Designing a minibinder for a DUF4347 domain-containing protein

The target is a DUF4347 domain-containing protein: MKGKSLLFAGKMVFTSGNISFMPKSGEKSLFASYIKNRSDIDPNGMYDVVAHGSWNEIEVASGGKNYRLDARHAAKLIRKQPGFKKAKAIRLLSCNTGSRDDGFAQHLANALGKPVYAPNMTIYCYPNGVYWISDNGRRGVFLKFIPGGIKHGRK

Starting binder: RRRRRYRFRIRDRDPDGRIYDYDIPDVARVEVHGNILYLYSADGSLVEIDLRRVISLRRERLD

Backbone model:
Amino acid sequence: MKGKSLLFAGKMVFTSGNISFMPKSGEKSLFASYIKNRSDIDPNGMYDVVAHGSWNEIEVASGGKNYRLDARHAAKLIRKQPGFKKAKAIRLLSCNTGSRDDGFAQHLANALGKPVYAPNMTIYCYPNGVYWISDNGRRGVFLKFIPGGIKHGRK
Amino acid sequence: RRRRRYRFRIRDRDPDGRIYDYDIPDVARVEVHGNILYLYSADGSLVEIDLRRVISLRRERLD
């Protein structure tokens, strides 16, 4: 891999990789296994974090158990990953982690010092790797959370 | 130097067959990679659209 801003040649230009915290097998592993079939390349240098999520926590599978981590603890794991430092932003492929202004995504952005994109509702992944943000007939989006934002509204 | 702003009006179908009609009202950056359209709004939100599943798409210049 050549330099931190690789031109596209089957790789994302500014991407540094991805990590999945989902189980390696069983029904709860399906999202992560499907996302590997995704054929697009994100040229914006996002680091993908795949995990079952909620408004304030993600699940981390380890040693056959699932642990619930808040953003500060999750940040410790993400920070250690190869390629995190080169990533321009984090993309959370994790349900509802952007559904609240003062939730997981904002706290993660604050802890990592990087922008975080997170779905404002449920995110589904289909066998071909296409993901879809929607709930109850409504189309959802990734919201962008900037480090240091909205903290004062909680404290 | 001033970037163009667009409104996108989209009708698409998810893999389960449900149809969505929606607007992305203030798009500042548009990218296509493979079959995916990336619409970055001025407010920082991002919509990723699978072009294979689009029924109709309209772009209107705002400025």

Every structure and binding outcome here is a computational prediction, not a measurement.

1. If the binder takes D14W and D50H, the complex is predicted to form far less readily than with the parent, here the starting design. Binder Asp14 rests against target Trp132, while Asp50 only grazes target Val130. The mutant has no reliable pose. A bulky tryptophan may crowd the site, but the two changes can't be separated.

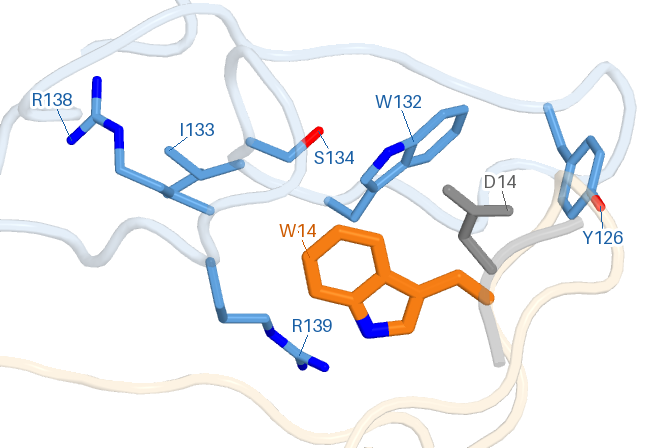
D14W near target Trp132 and Tyr126, with the old side chain gray, the new one orange and target residues blue. Only one of the repeated predictions is pictured each time, with dashes for its possible hydrogen bonds; the discussion ignores those that don't recur across predictions.

2. Y20F with Y38L underperforms the parent in the prediction. Phe20 keeps the tyrosine's packing on target Trp132, Ser134 and Gly137 through Arg139, but cannot hydrogen bond to Ser134. Leu38 trades a hydrogen bond to target Asp40 for contact with Pro43. Either missing hydroxyl could explain the drop.

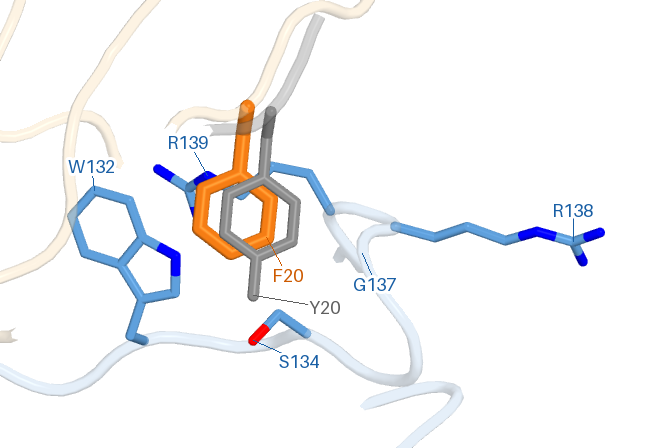
Y20F beside target Trp132, Ser134 and Arg139.

3. I36F plus E48Y is worth a look, because it is predicted to impair binding. Phe36 adds target Ser39 to its Asp40 contact. Tyr48 replaces the salt bridge to target Arg91 with a hydrogen bond and loses target Tyr131. The pose shifts, perhaps to fit the larger rings, and binder Tyr22 loses its hydrogen bond to target Arg139.

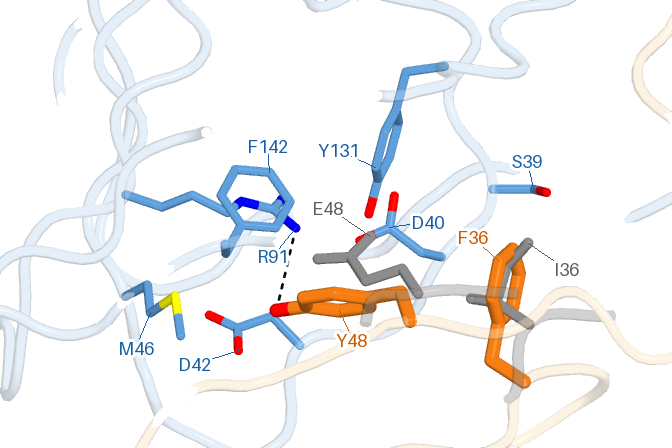
E48Y and I36F with target Asp40, Arg91, Tyr131 and Phe142.

4. With R18K and L46Y, the complex is expected to form more readily. Binder position 18 just brushes target Gly137 either way. Tyr46, on the fifth strand, keeps leucine's packing on target Tyr117 and Phe142 and its backbone hydrogen bond to Phe142. It also reaches target Met46 and hydrogen bonds to Arg91, which probably outweighs the contacts lost elsewhere. This mutant becomes the parent.

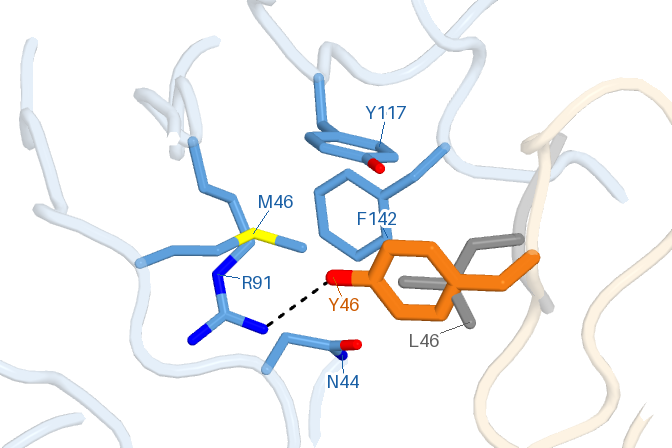
L46Y among target Met46, Arg91, Tyr117 and Phe142.

5. S45M with Y46K falls far below the parent in the model. Binder Ser45 sits against target Leu143, next to the Tyr46 site, and the mutant finds no convincing pose. Lysine removes the ring and would bring a positive charge near target Arg91, though methionine's bulk may also contribute.

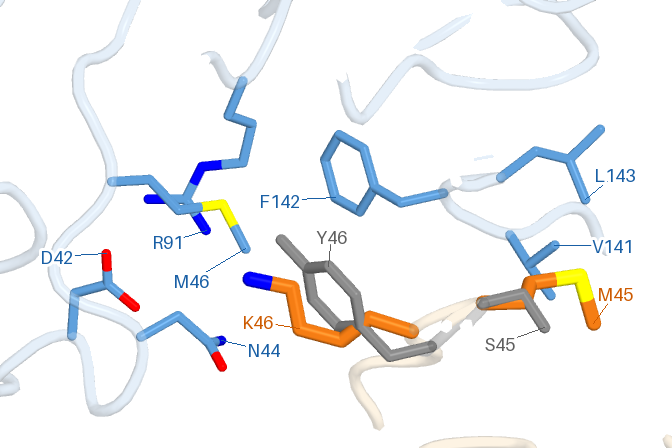
Y46K and S45M laid onto the parent's pose, near target Arg91, Phe142 and Leu143.

6. P15A plus Y20H is predicted to weaken binding. Ala15 still touches target Tyr126, as proline does. His20 holds on to target Trp132 but loses Ser134 and the Gly137 to Arg139 loop, suggesting that the smaller ring cannot span this surface.

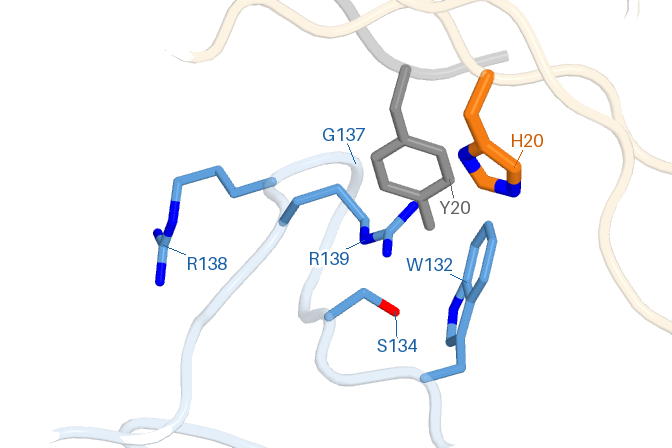
Y20H with target Trp132, Ser134 and Gly137 through Arg139.

7. Give the binder D12L and R52Y, and the modelled complex forms far less readily, with no dependable pose. Binder Asp12 packs on target Trp132 and can pair with Arg139, whereas Arg52 only skims target Asn128 and Val130. Losing the acid is my likelier explanation, though it isn't isolated.

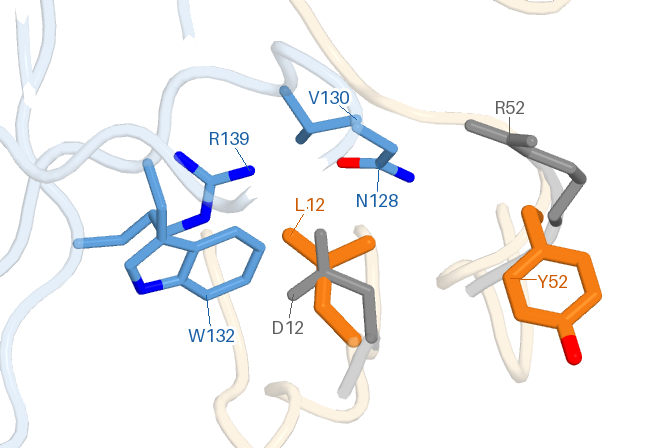
R52Y and D12L laid onto the parent's pose, near target Asn128, Val130, Trp132 and Arg139.

8. Y22V with Y46Q trails the parent badly in the prediction. Val22 still packs on target Arg139 but cannot hydrogen bond to it. Gln46 keeps target Tyr117 and the backbone bond while losing Met46, Arg91 and the packing on Phe142. Backbone pairing alone seems insufficient here.

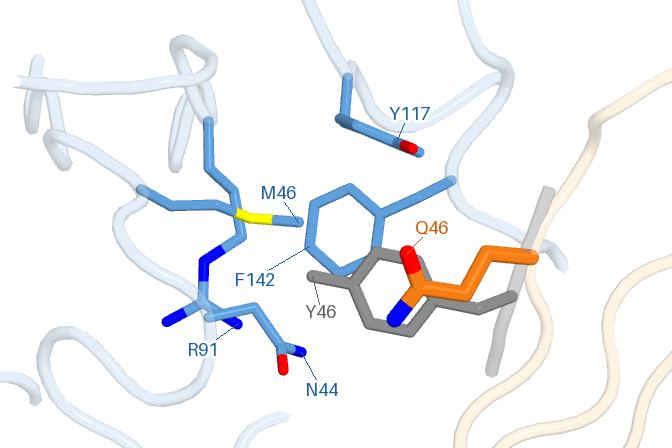
Y46Q among target Met46, Arg91, Tyr117 and Phe142.

9. Y20R plus Y22R deserves a look, because it sharply impairs predicted binding. Both tyrosines lie on the binder's second strand, against the target loop carrying Arg138 and Arg139. No trustworthy pose emerges, plausibly because the new arginines repel that positive loop.

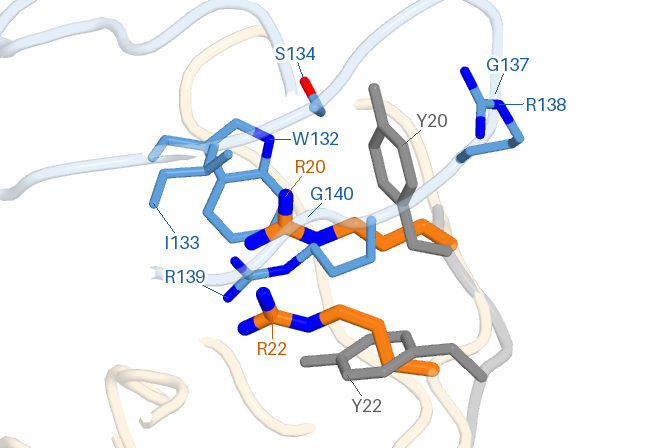
Y20R and Y22R laid onto the parent's pose, beside target Trp132, Arg138 and Arg139.

10. If the binder carries Y20Q and Y22Q, the complex is expected to form far less readily. Gln22 preserves both packing and hydrogen bonding with target Arg139, but Gln20 retains only target Trp132. Neutral replacements also suffer, then, which points toward the broad ring of Tyr20.

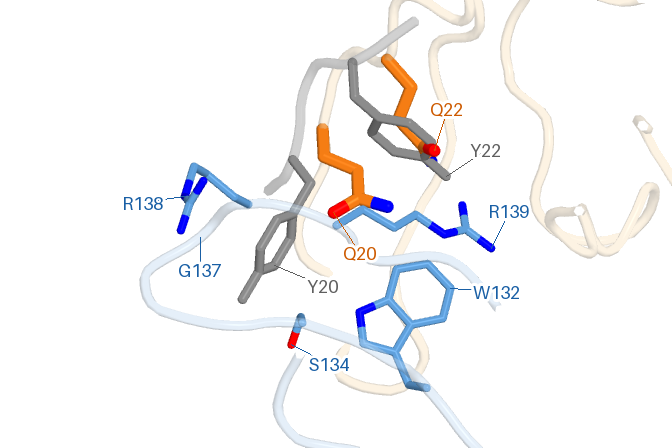
Y20Q and Y22Q near target Trp132, Ser134 and Arg139.

11. D12H with E48K stands far below the parent computationally and yields no credible pose. In the parent, binder Glu48 forms salt bridges with target Arg38 and Arg91, and Asp12 can pair with target Arg139. Removing both acids and adding a lysine probably turns attraction into repulsion.

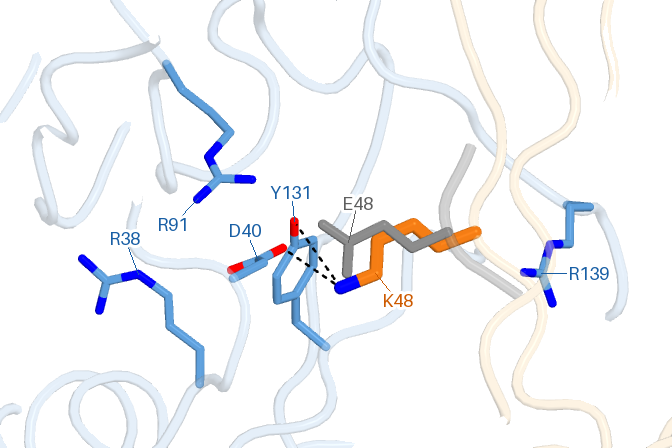
E48K with target Arg38, Asp40, Arg91 and Tyr131.

12. D14H plus I36V is predicted to impair binding, while Val36 makes only glancing contact. His14 gains hydrogen bonds to target Trp132 and Ser134, but binder Tyr20 loses its hold on target Ser134 and Arg138. The histidine may be competing with a more useful neighbor.

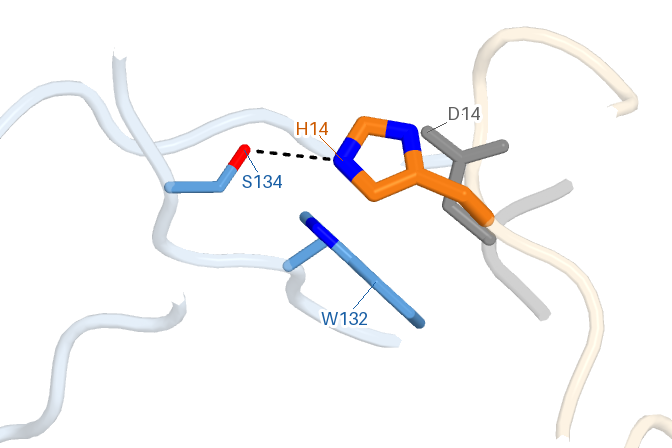
D14H beside target Trp132 and Ser134.

13. With S45A and E48P, the complex is predicted to form about as readily, so the parent stays. Ala45 keeps the contact with target Leu143. Pro48 gives up the salt bridges but packs on target Tyr131 and Phe142. The acid is apparently dispensable, perhaps because compact packing compensates.

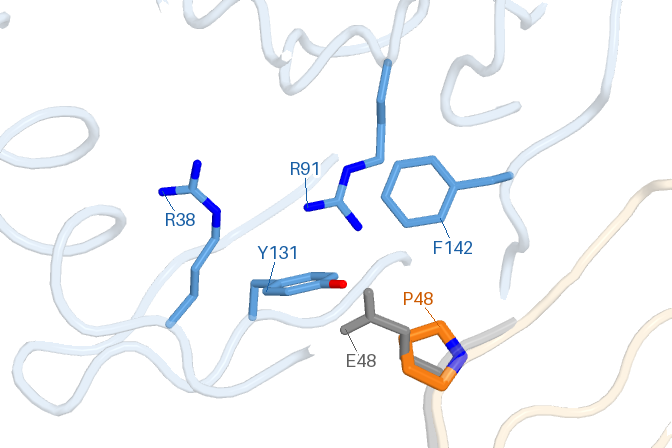
E48P among target Arg38, Arg91, Tyr131 and Phe142.

14. D12I with D14N greatly underperforms the parent in the model, leaving the pose unresolved. Both aspartates, on the binder's first strand, lie against target Trp132. Asparagine roughly preserves the shape of Asp14, so I suspect lost negative charge near target Arg139, or the branched isoleucine.

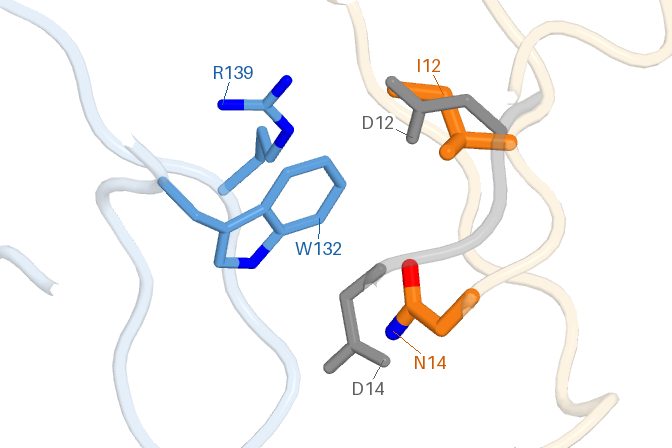
D14N and D12I laid onto the parent's pose, near target Trp132 and Arg139.

15. K18L plus Y46I merits attention, because predicted binding drops steeply. Leu18 loses a marginal contact with target Gly137. Ile46 keeps target Tyr117 and the backbone bond but gives up Met46, Arg91 and the packing on Phe142, much as glutamine does. Hydrophobicity alone doesn't appear to replace tyrosine's reach.

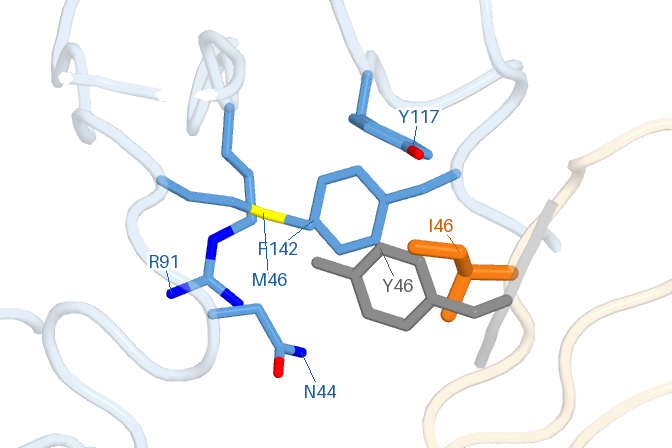
Y46I among target Met46, Arg91, Tyr117 and Phe142.

16. If the binder undergoes P15I and Y46E, the complex is expected to form far less readily, and no pose is reliable. Glutamate might complement target Arg91, but it offers no ring for target Tyr117 and Phe142. Replacing Pro15 could also disturb the binder loop resting on target Tyr126.

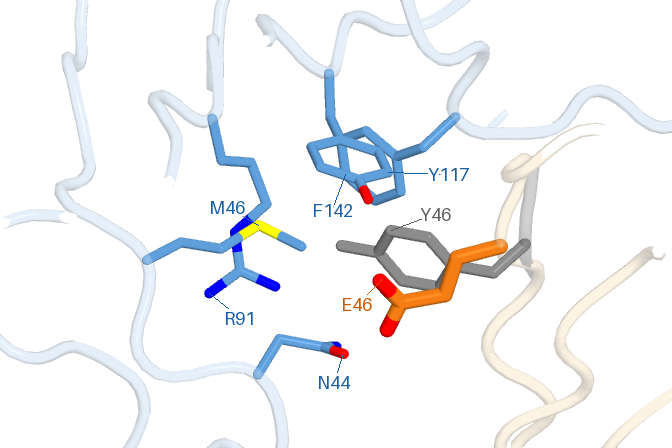
Y46E laid onto the parent's pose, near target Arg91, Tyr117 and Phe142.

17. S45K with I49F lags far behind the parent in the prediction. Lys45 only grazes target Leu143, where serine packs, while Phe49 makes closer contact with target Arg139. Binder Tyr20 and Tyr22 lose their hydrogen bonds to target Ser134 and Arg139, so the added bulk may be unsettling them.

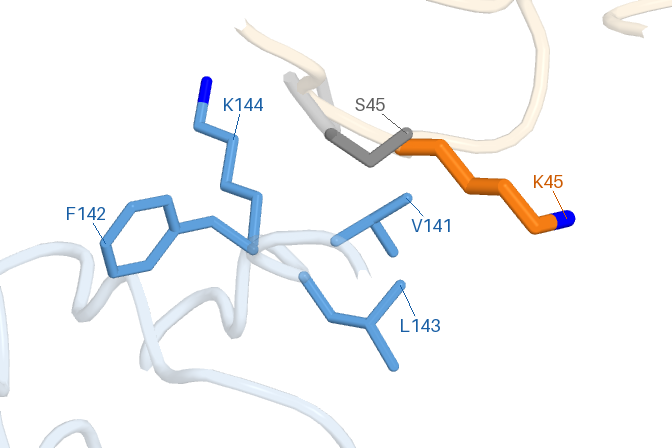
S45K near target Phe142, Leu143 and Lys144.

18. R1M plus D16G is worth a look, because it improves predicted binding. Binder position 1 has no lasting target contact either way, and Gly16 actually loses a hydrogen bond to target Tyr126. That tyrosine now bonds to the backbone of binder Arg13 and packs against binder Arg53. Glycine may let the loop settle better, though neither change is tested alone. This mutant becomes the parent.

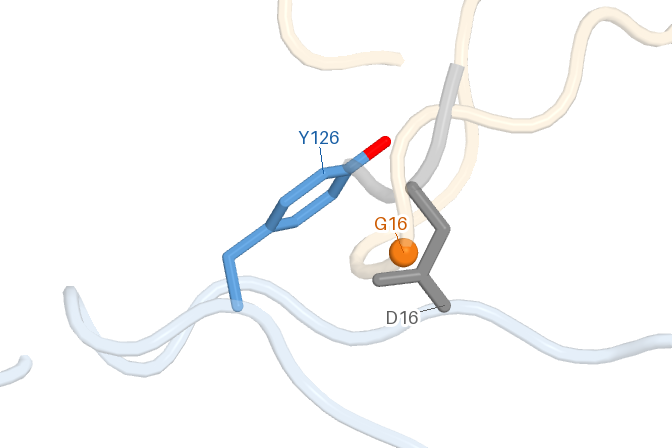
D16G beside target Tyr126.

19. With Y46F and E48F, the modelled complex forms far less readily and has no dependable pose. Phe46 lacks the hydroxyl that bonds to target Arg91, and Phe48 cannot form salt bridges with target Arg38 and Arg91. Losing both polar partners of Arg91, or crowding position 48, could be responsible.

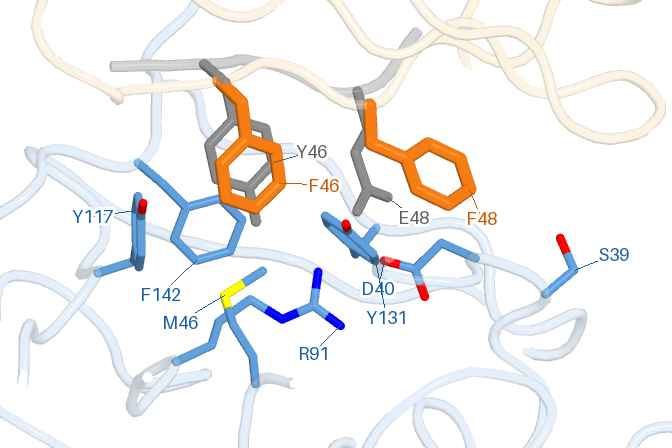
Y46F and E48F with target Arg91, Tyr117, Tyr131 and Phe142.

The best design overall is mutant 18, carrying R1M, D16G, R18K and L46Y. It has a confidently modelled interface and is predicted to bind far better than the start: MRRRRYRFRIRDRDPGGKIYDYDIPDVARVEVHGNILYLYSADGSYVEIDLRRVISLRRERLD

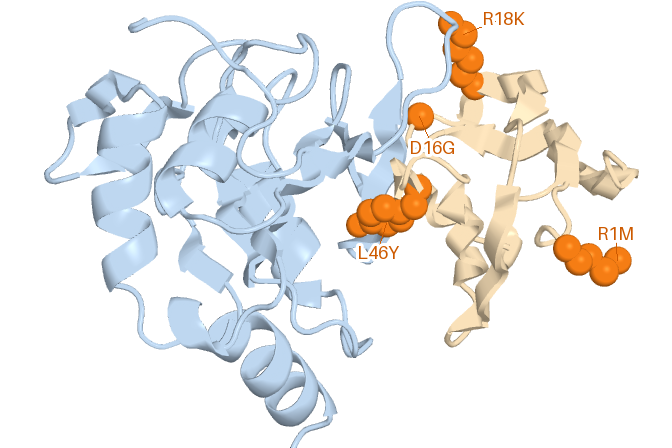
The final complex, with the target pale blue, the binder pale orange and side chains that differ from the start as orange spheres.

So what does this target want? Bearing in mind that every change comes paired with another, the predictions favor tyrosines that both pack and hydrogen bond. Binder Tyr46 covers target Met46, Tyr117 and Phe142 and bonds to Arg91. Binder Tyr20 spans target Trp132 through to Arg138 and bonds to Ser134, with binder Tyr22 engaging target Arg139. Binder Tyr38 also looks worth keeping for its bond to target Asp40.

They also favor aspartates at binder positions 12 and 14 against target Trp132, although the final model lacks the Asp12 salt bridge. The adjoining binder loop does best with Pro15 and Gly16 near target Tyr126. Binder position 45 seems to need something small, and position 48 takes glutamate or proline. Avoid long side chains at 45, aromatic rings at 48, and new positive charges facing the target's arginines.